# Side chains at the interface of a DUF3305 minibinder

Our target was a DUF3305 domain-containing protein from Hyphomicrobiales.

Target sequence: MAEDRFTVGVVAIKRKLKSAWVSHAWAPLAVLPAAPAATPWTLLSREGEDETWYAGPAEVTLHSGETAHYRDNLSVERPSLWVALRPTAGEELDVALVTADPYEGEALAESADLLVEAVPMPPDIVERVAAFFAAHHVERPFFKRKRDRAGTGGGPRPPVPEEGEP

Starting minibinder: MTPRQRRRLRQLQREYKAYEIFKGGFERLVAEVESGESRVSPEVYESYKQIVRDMAHMMEETERLMAAVRA

Backbone model:
Amino acid sequence: MAEDRFTVGVVAIKRKLKSAWVSHAWAPLAVLPAAPAATPWTLLSREGEDETWYAGPAEVTLHSGETAHYRDNLSVERPSLWVALRPTAGEELDVALVTADPYEGEALAESADLLVEAVPMPPDIVERVAAFFAAHHVERPFFKRKRDRAGTGGGPRPPVPEEGEP
Amino acid sequence: MTPRQRRRLRQLQREYKAYEIFKGGFERLVAEVESGESRVSPEVYESYKQIVRDMAHMMEETERLMAAVRA
């Protein structure tokens, strides 16, 4: 079992709401392919009443056991990263997780305690995830070879892959 | 161009715009340090400049993807 861990930067948006009860809502907006040593929660832009903030670094971990999940992510038109922000006391936020696993991401999005968005996966990260898949992916577990019975040798061709059917 | 390809292109255009905004934000921070309006450690200053370079790279990569959709 292998892992690849790398650091990314997280960008969040603070949107002004039109609600009388809640003035602003935070959401993940983007992931940067690196996290230079800029101070977390640095304002990047104001557009009207909305603010874009650099939230700071986060670690992405790729697990060799989840390579089929990364393949599913990379196989769609827009590969994504799921970013989870955790509100804390005093209107503070933390970056709780960034994941390339869409099944983990969708599970996180069901949490009432997290602000989760799928954001575009940067091209450099797409390349890194694709390389990890290529280096570590193992095809579906062994299927029985039919030719070992009766010594036929010329038996049917092996079945196609069983789980990762495209 | 198909409707699916048009949606993909619009998504990429939004990404490009977002990276441009991020780059502009850090370029402003660089300019503030260089003009003397702001003081930060040399390490923070270099990190602002590195972020600017990283955003430029992201914009270039996004342009390549947009070109691929249009081909």

Every structure and binding outcome here was predicted by computation, and none was measured in an assay.

## Around the target's P36 and P123

The binder bearing F26M, in helix 1, was predicted to underperform the starting design by a wide margin. The phenylalanine had rested against target L44 and Y54, and with methionine no reliable bound arrangement emerged. A flexible chain was probably a poor substitute for that broad, rigid ring, so F26 stayed.

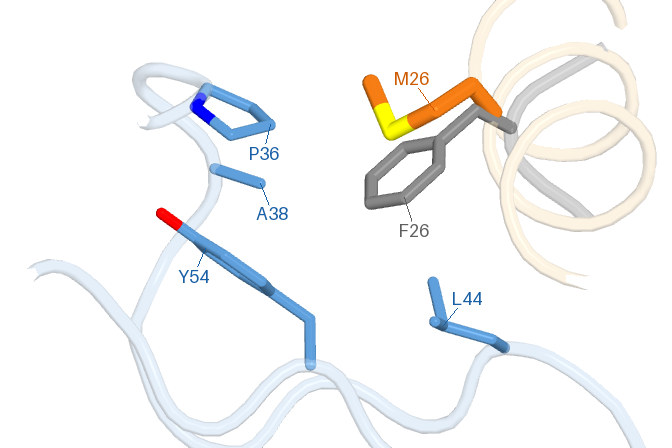
F26M is shown with the old side chain gray, the new one orange, and target P36, A38, L44 and Y54 blue. These views use one predicted model apiece and draw its polar contacts as dashes; the text goes by what most predictions agree on, which may be fewer bonds.

Computed binding strength for I51T, over in helix 2, seemed far higher than for the starting design. Both residues touched P36 in a target loop, while binder S47 lost its contact there, so the contacts hardly explained the gain. Perhaps something smaller and more polar suited the loop. This became the best design so far.

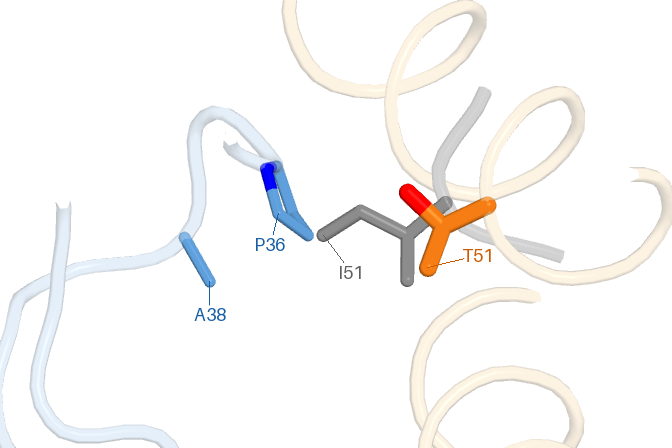
I51T appears beside target P36 and A38.

The predicted affinity of the E61V variant, set against that design, came out ahead. The glutamate in helix 2 had leaned on target P123, which valine only grazed, and binder M58 let go of target P33. Why would less contact help? Possibly because a negative charge was removed near target D124. E61V was carried forward with I51T.

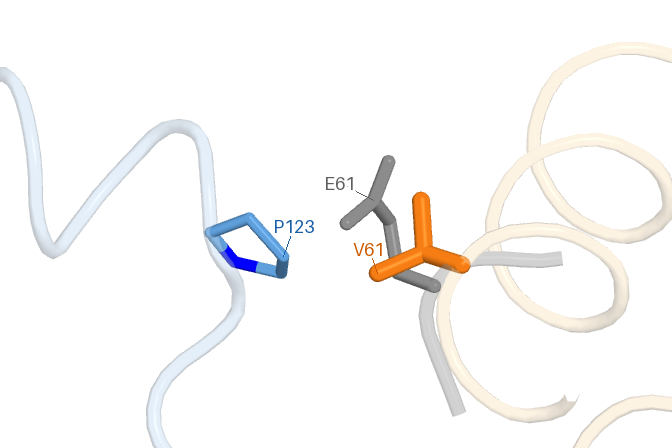
E61V is drawn with target P123.

The binder bearing S47V fell far short of the best design so far in the prediction. This helix 2 serine had touched target A37 and hydrogen-bonded to its backbone. Valine had no hydroxyl to offer, which may be why the binder could not be placed with confidence.

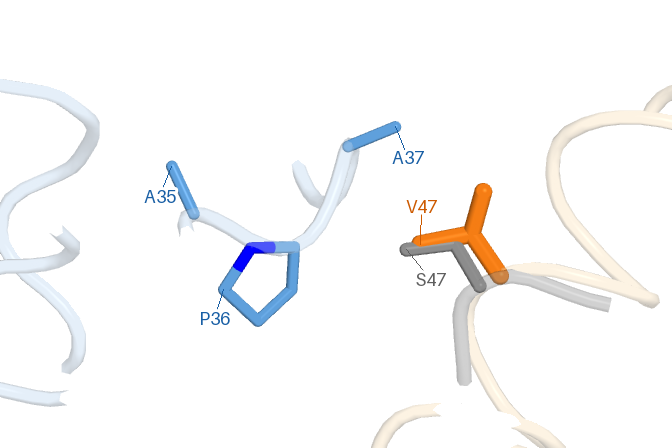
S47V is shown beside target A35, P36 and A37.

## The target's R78 loop and the surroundings of L44

Modelled binding for E15L seemed much weaker than for the best design so far. In helix 1, E15 had formed a salt bridge with target R78 and touched P120, whereas leucine lay against target P122 and P123. Binder R7 gained a salt bridge to target E77, but apparently that could not make up for the lost pairing.

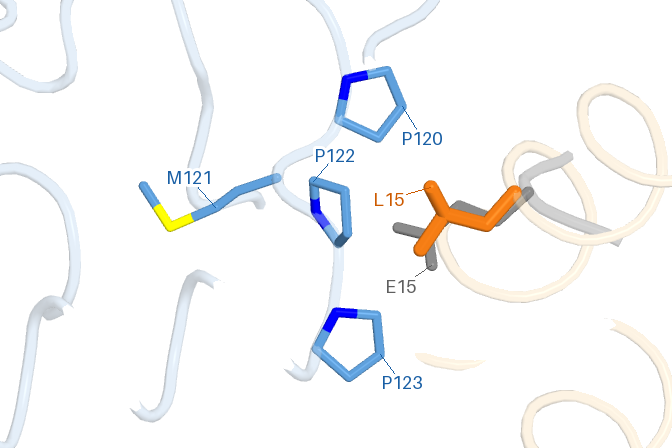
E15L is shown near target P120, P122 and P123, with the old binder superimposed on the new pose.

The expected affinity of the L29Y variant came out far behind. The binder's L29, in helix 1, had nestled against target T42, and tyrosine left no convincing complex. The larger ring may simply not have fitted.

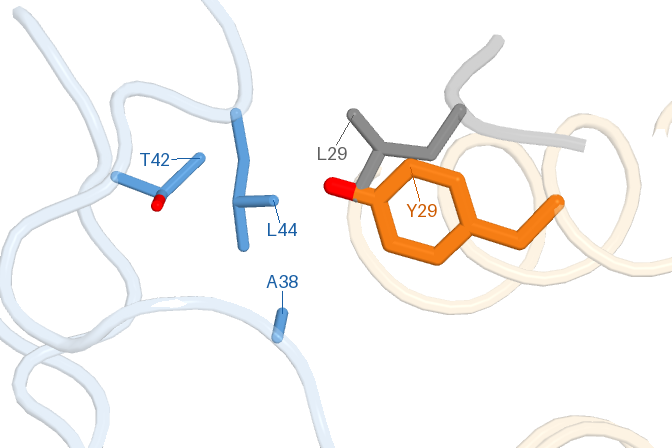
Binder L29Y appears with target A38, T42 and L44.

The binder bearing R28N was predicted to perform like the best design so far. The arginine had reached from helix 1 to hydrogen-bond with the backbone of target L44, while asparagine found no lasting partner. That bond therefore looked dispensable, though R28 was retained.

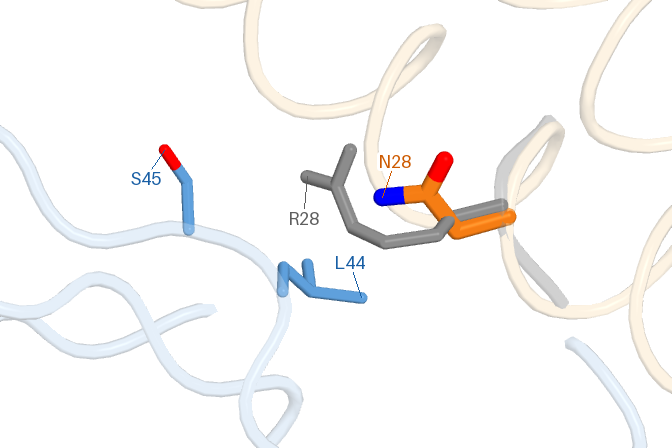
R28N is drawn beside target L44 and S45.

Computed binding strength for V44L, in the binder's helix 2, seemed far lower. Valine and leucine both met target A37, so the contacts gave no explanation. We can only suspect that the longer side chain sat awkwardly against the loop.

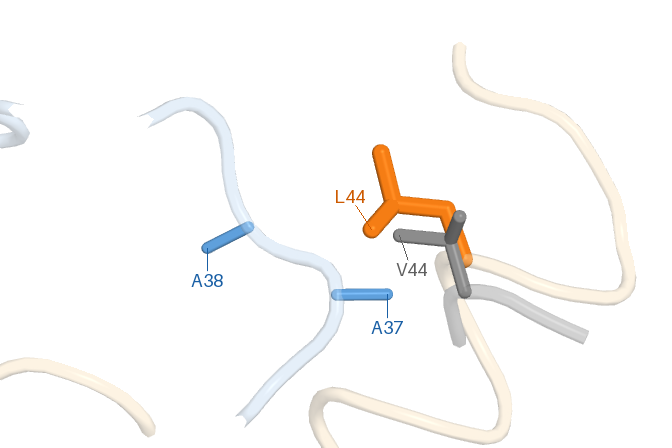
Binder V44L is shown with target A37 and A38.

## The target's strands and flanking loops

The predicted affinity of the F22W variant, set against the best design so far, came out far behind. From helix 1, F22 had covered a largely hydrophobic patch of target strand residues: V11, L29, A30, L32 and T52. Tryptophan gave up target L29 and T52 and reached L44, and the whole binder shifted. Its bulk probably displaced the helices, since binder E15 also parted from target P120, and binder M58 from target P122.

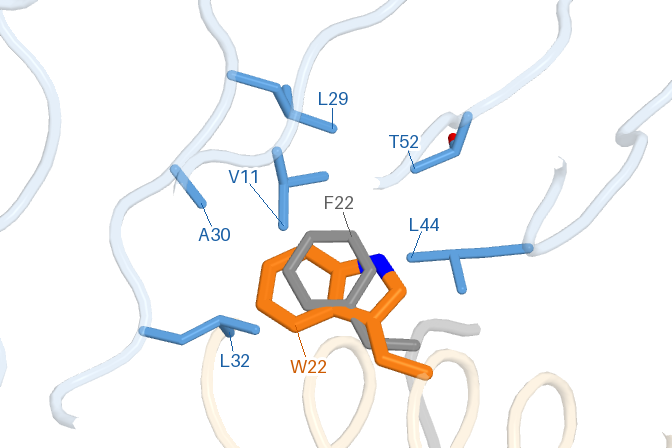
F22W appears among target V11, L29, A30, L32, L44 and T52.

The binder bearing T51Y was computed to underperform badly. Threonine had sat against target P36, but with tyrosine the binder had no dependable placement. Recall that threonine had also beaten isoleucine, and both results suggested little room here. T51 stayed.

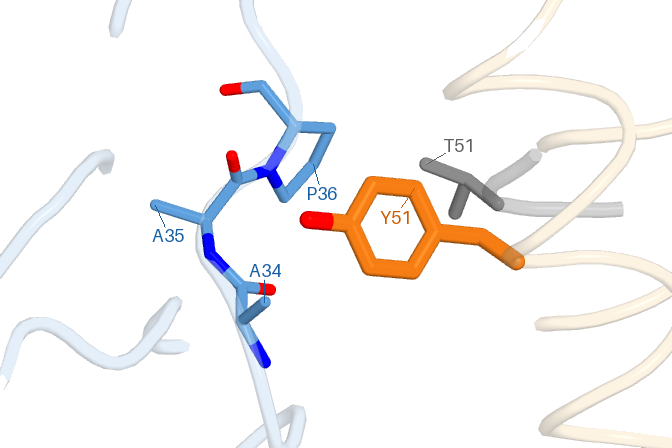
T51Y is drawn with target A34, A35 and P36.

Predicted binding for Q11Y, in helix 1, seemed weaker than for the best design so far. Tyrosine kept glutamine's contact with target R78 and added P120. But notice the neighbours: binder E15 lost its salt bridge to R78, and binder R8 no longer leaned on target E77. The ring likely disturbed more than it contributed.

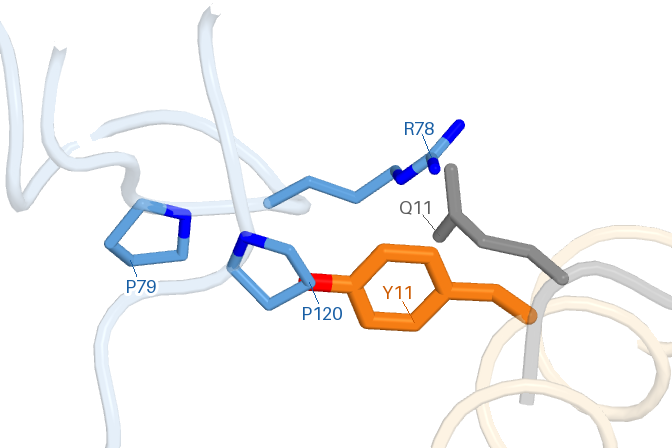
Q11Y is shown near target R78, P79 and P120.

The modelled affinity of the F22I variant came out ahead. Of the patch that phenylalanine had covered, isoleucine kept only target V11. Elsewhere some contacts lapsed, but binder A18 met target L29, binder S47 regained target P36, and binder R8 hydrogen-bonded to the backbone of target E77. Given the tryptophan result, a smaller hydrophobic residue plausibly let the helices settle better. F22I+I51T+E61V became the best design so far.

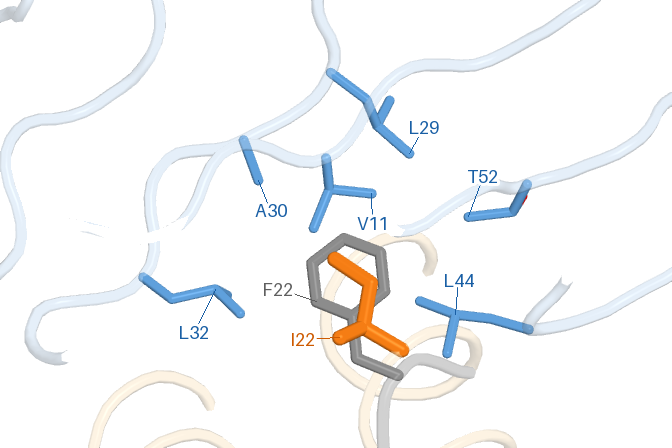
F22I appears among target V11, L29, A30, L32, L44 and T52.

The binder bearing A18V performed like this new design in the prediction. Both side chains reached target L29 from helix 1. Binder I22 picked up target L32 while binder S47 lost target P36, perhaps an even trade, and A18 was kept.

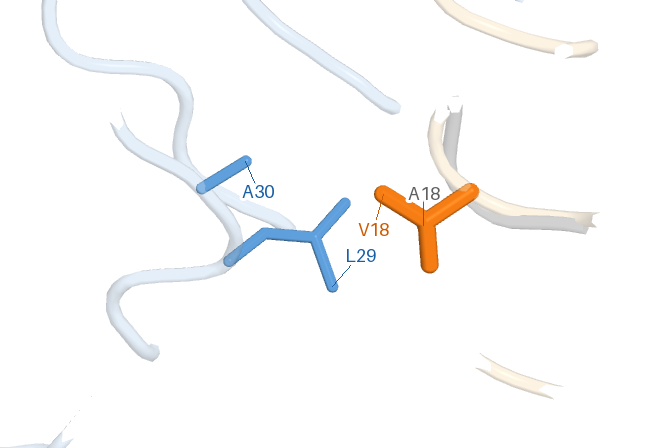
A18V is drawn beside target L29 and A30.

Computed binding strength for Q11V seemed level with the best design so far. Glutamine had touched target R78, whereas valine made no persistent contact. Binder T62 now hydrogen-bonded to R78 and binder L65 lay against it, which may have compensated. Unlike tyrosine, valine spared the E15 salt bridge, but it was not carried forward.

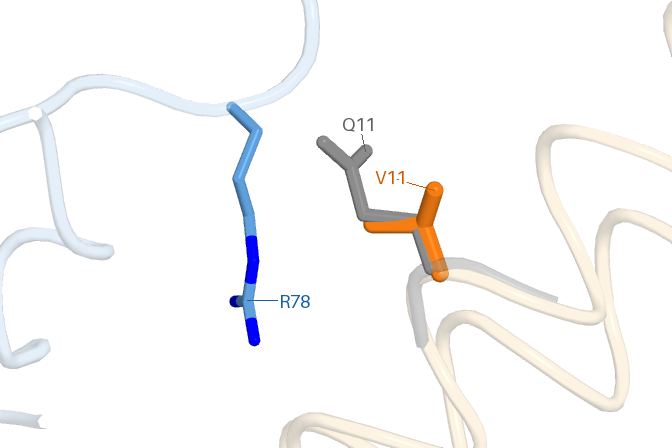
Binder Q11V is shown with target R78.

The expected affinity of the M55W variant came out behind. In helix 2, methionine had contacted target L32, and tryptophan extended to A30 as well. Yet binder R8 lost its salt bridge to target E77, and binder I21 and S47 slipped off target T52 and P36, respectively. Local bulk apparently carried a cost elsewhere, and M55 stayed.

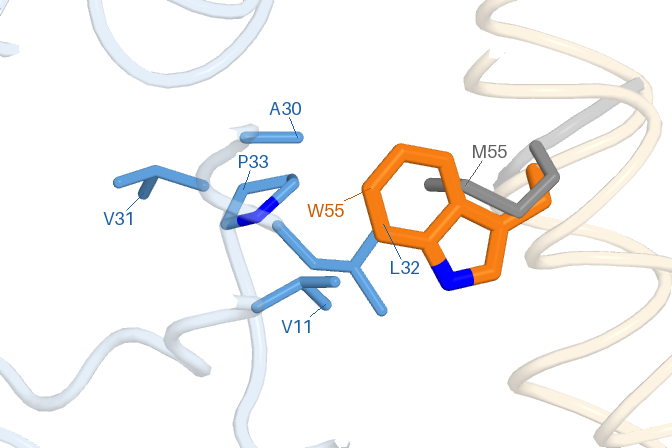
M55W appears with target V11, A30, V31, L32 and P33.

## The target's prolines from P120 to P123

The binder bearing H57M was predicted to match the best design so far. Either side chain rested on target P123 from helix 2, suggesting that the histidine ring was not essential. Binder D54 no longer sat near the similarly charged target D124, but no benefit showed, and H57 remained.

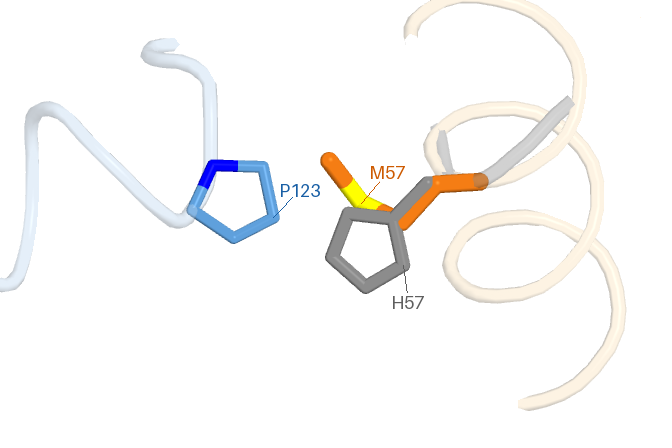
H57M is drawn beside target P123.

Modelled binding for M58I, next door, seemed about as strong as for the best design so far. Methionine had spanned target P33 and P122. Isoleucine held only P33, and binder H57 drew away from target P123. This patch appeared to tolerate lighter contact, though M58 was kept.

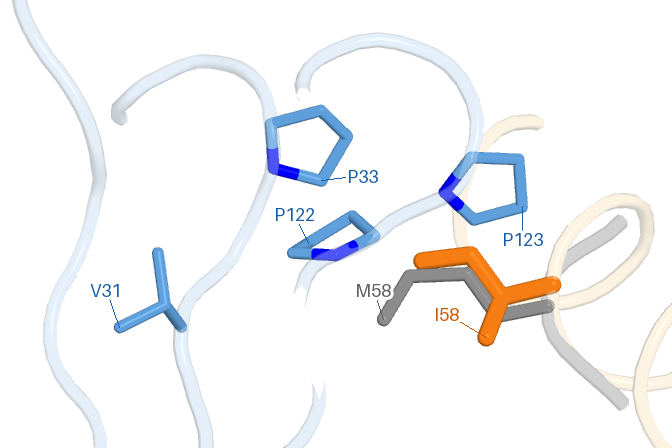
M58I is shown among target V31, P33, P122 and P123.

The predicted affinity of the E15D variant came out even. Aspartate preserved both the salt bridge to target R78 and the contact with P120, although binder R8 lost its charge pairing with target E77. Compare that with leucine: charge seemed to matter more here than length. E15 stayed.

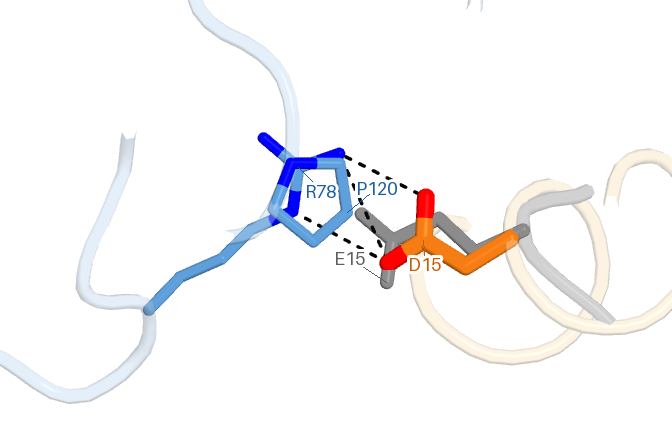
E15D appears with target R78 and P120.

## The interface as a whole

The best design overall was F22I+I51T+E61V, predicted to bind far better than the start.

Final sequence: MTPRQRRRLRQLQREYKAYEIIKGGFERLVAEVESGESRVSPEVYESYKQTVRDMAHMMEVTERLMAAVRA

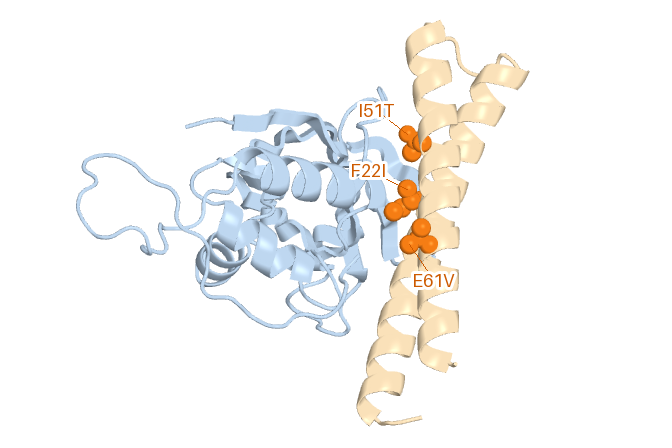
The final complex is shown with the target pale blue, the binder pale orange, and the side chains of F22I+I51T+E61V as orange spheres.

So what did this target want? On binder helix 1, the predictions favored an acidic residue at 15 for target R78, a compact hydrophobic residue at 22 for target V11, and phenylalanine at 26 for target L44 and Y54. On helix 2, they favored small side chains along the target's P36 and A37: valine at 44, a hydrogen-bonding serine at 47 and threonine at 51. They also preferred methionine to tryptophan at 55, against target L32, and valine to glutamate at 61, near target P123.

Binder positions 18, 28, 57 and 58 tolerated the replacements tried, and 11 accepted valine. What the predictions warned against was giving up the charge at 15, the ring at 26 or the hydroxyl at 47, and putting bulkier side chains at binder positions 11, 22, 29, 44, 51 or 55, even where they reached more of the target.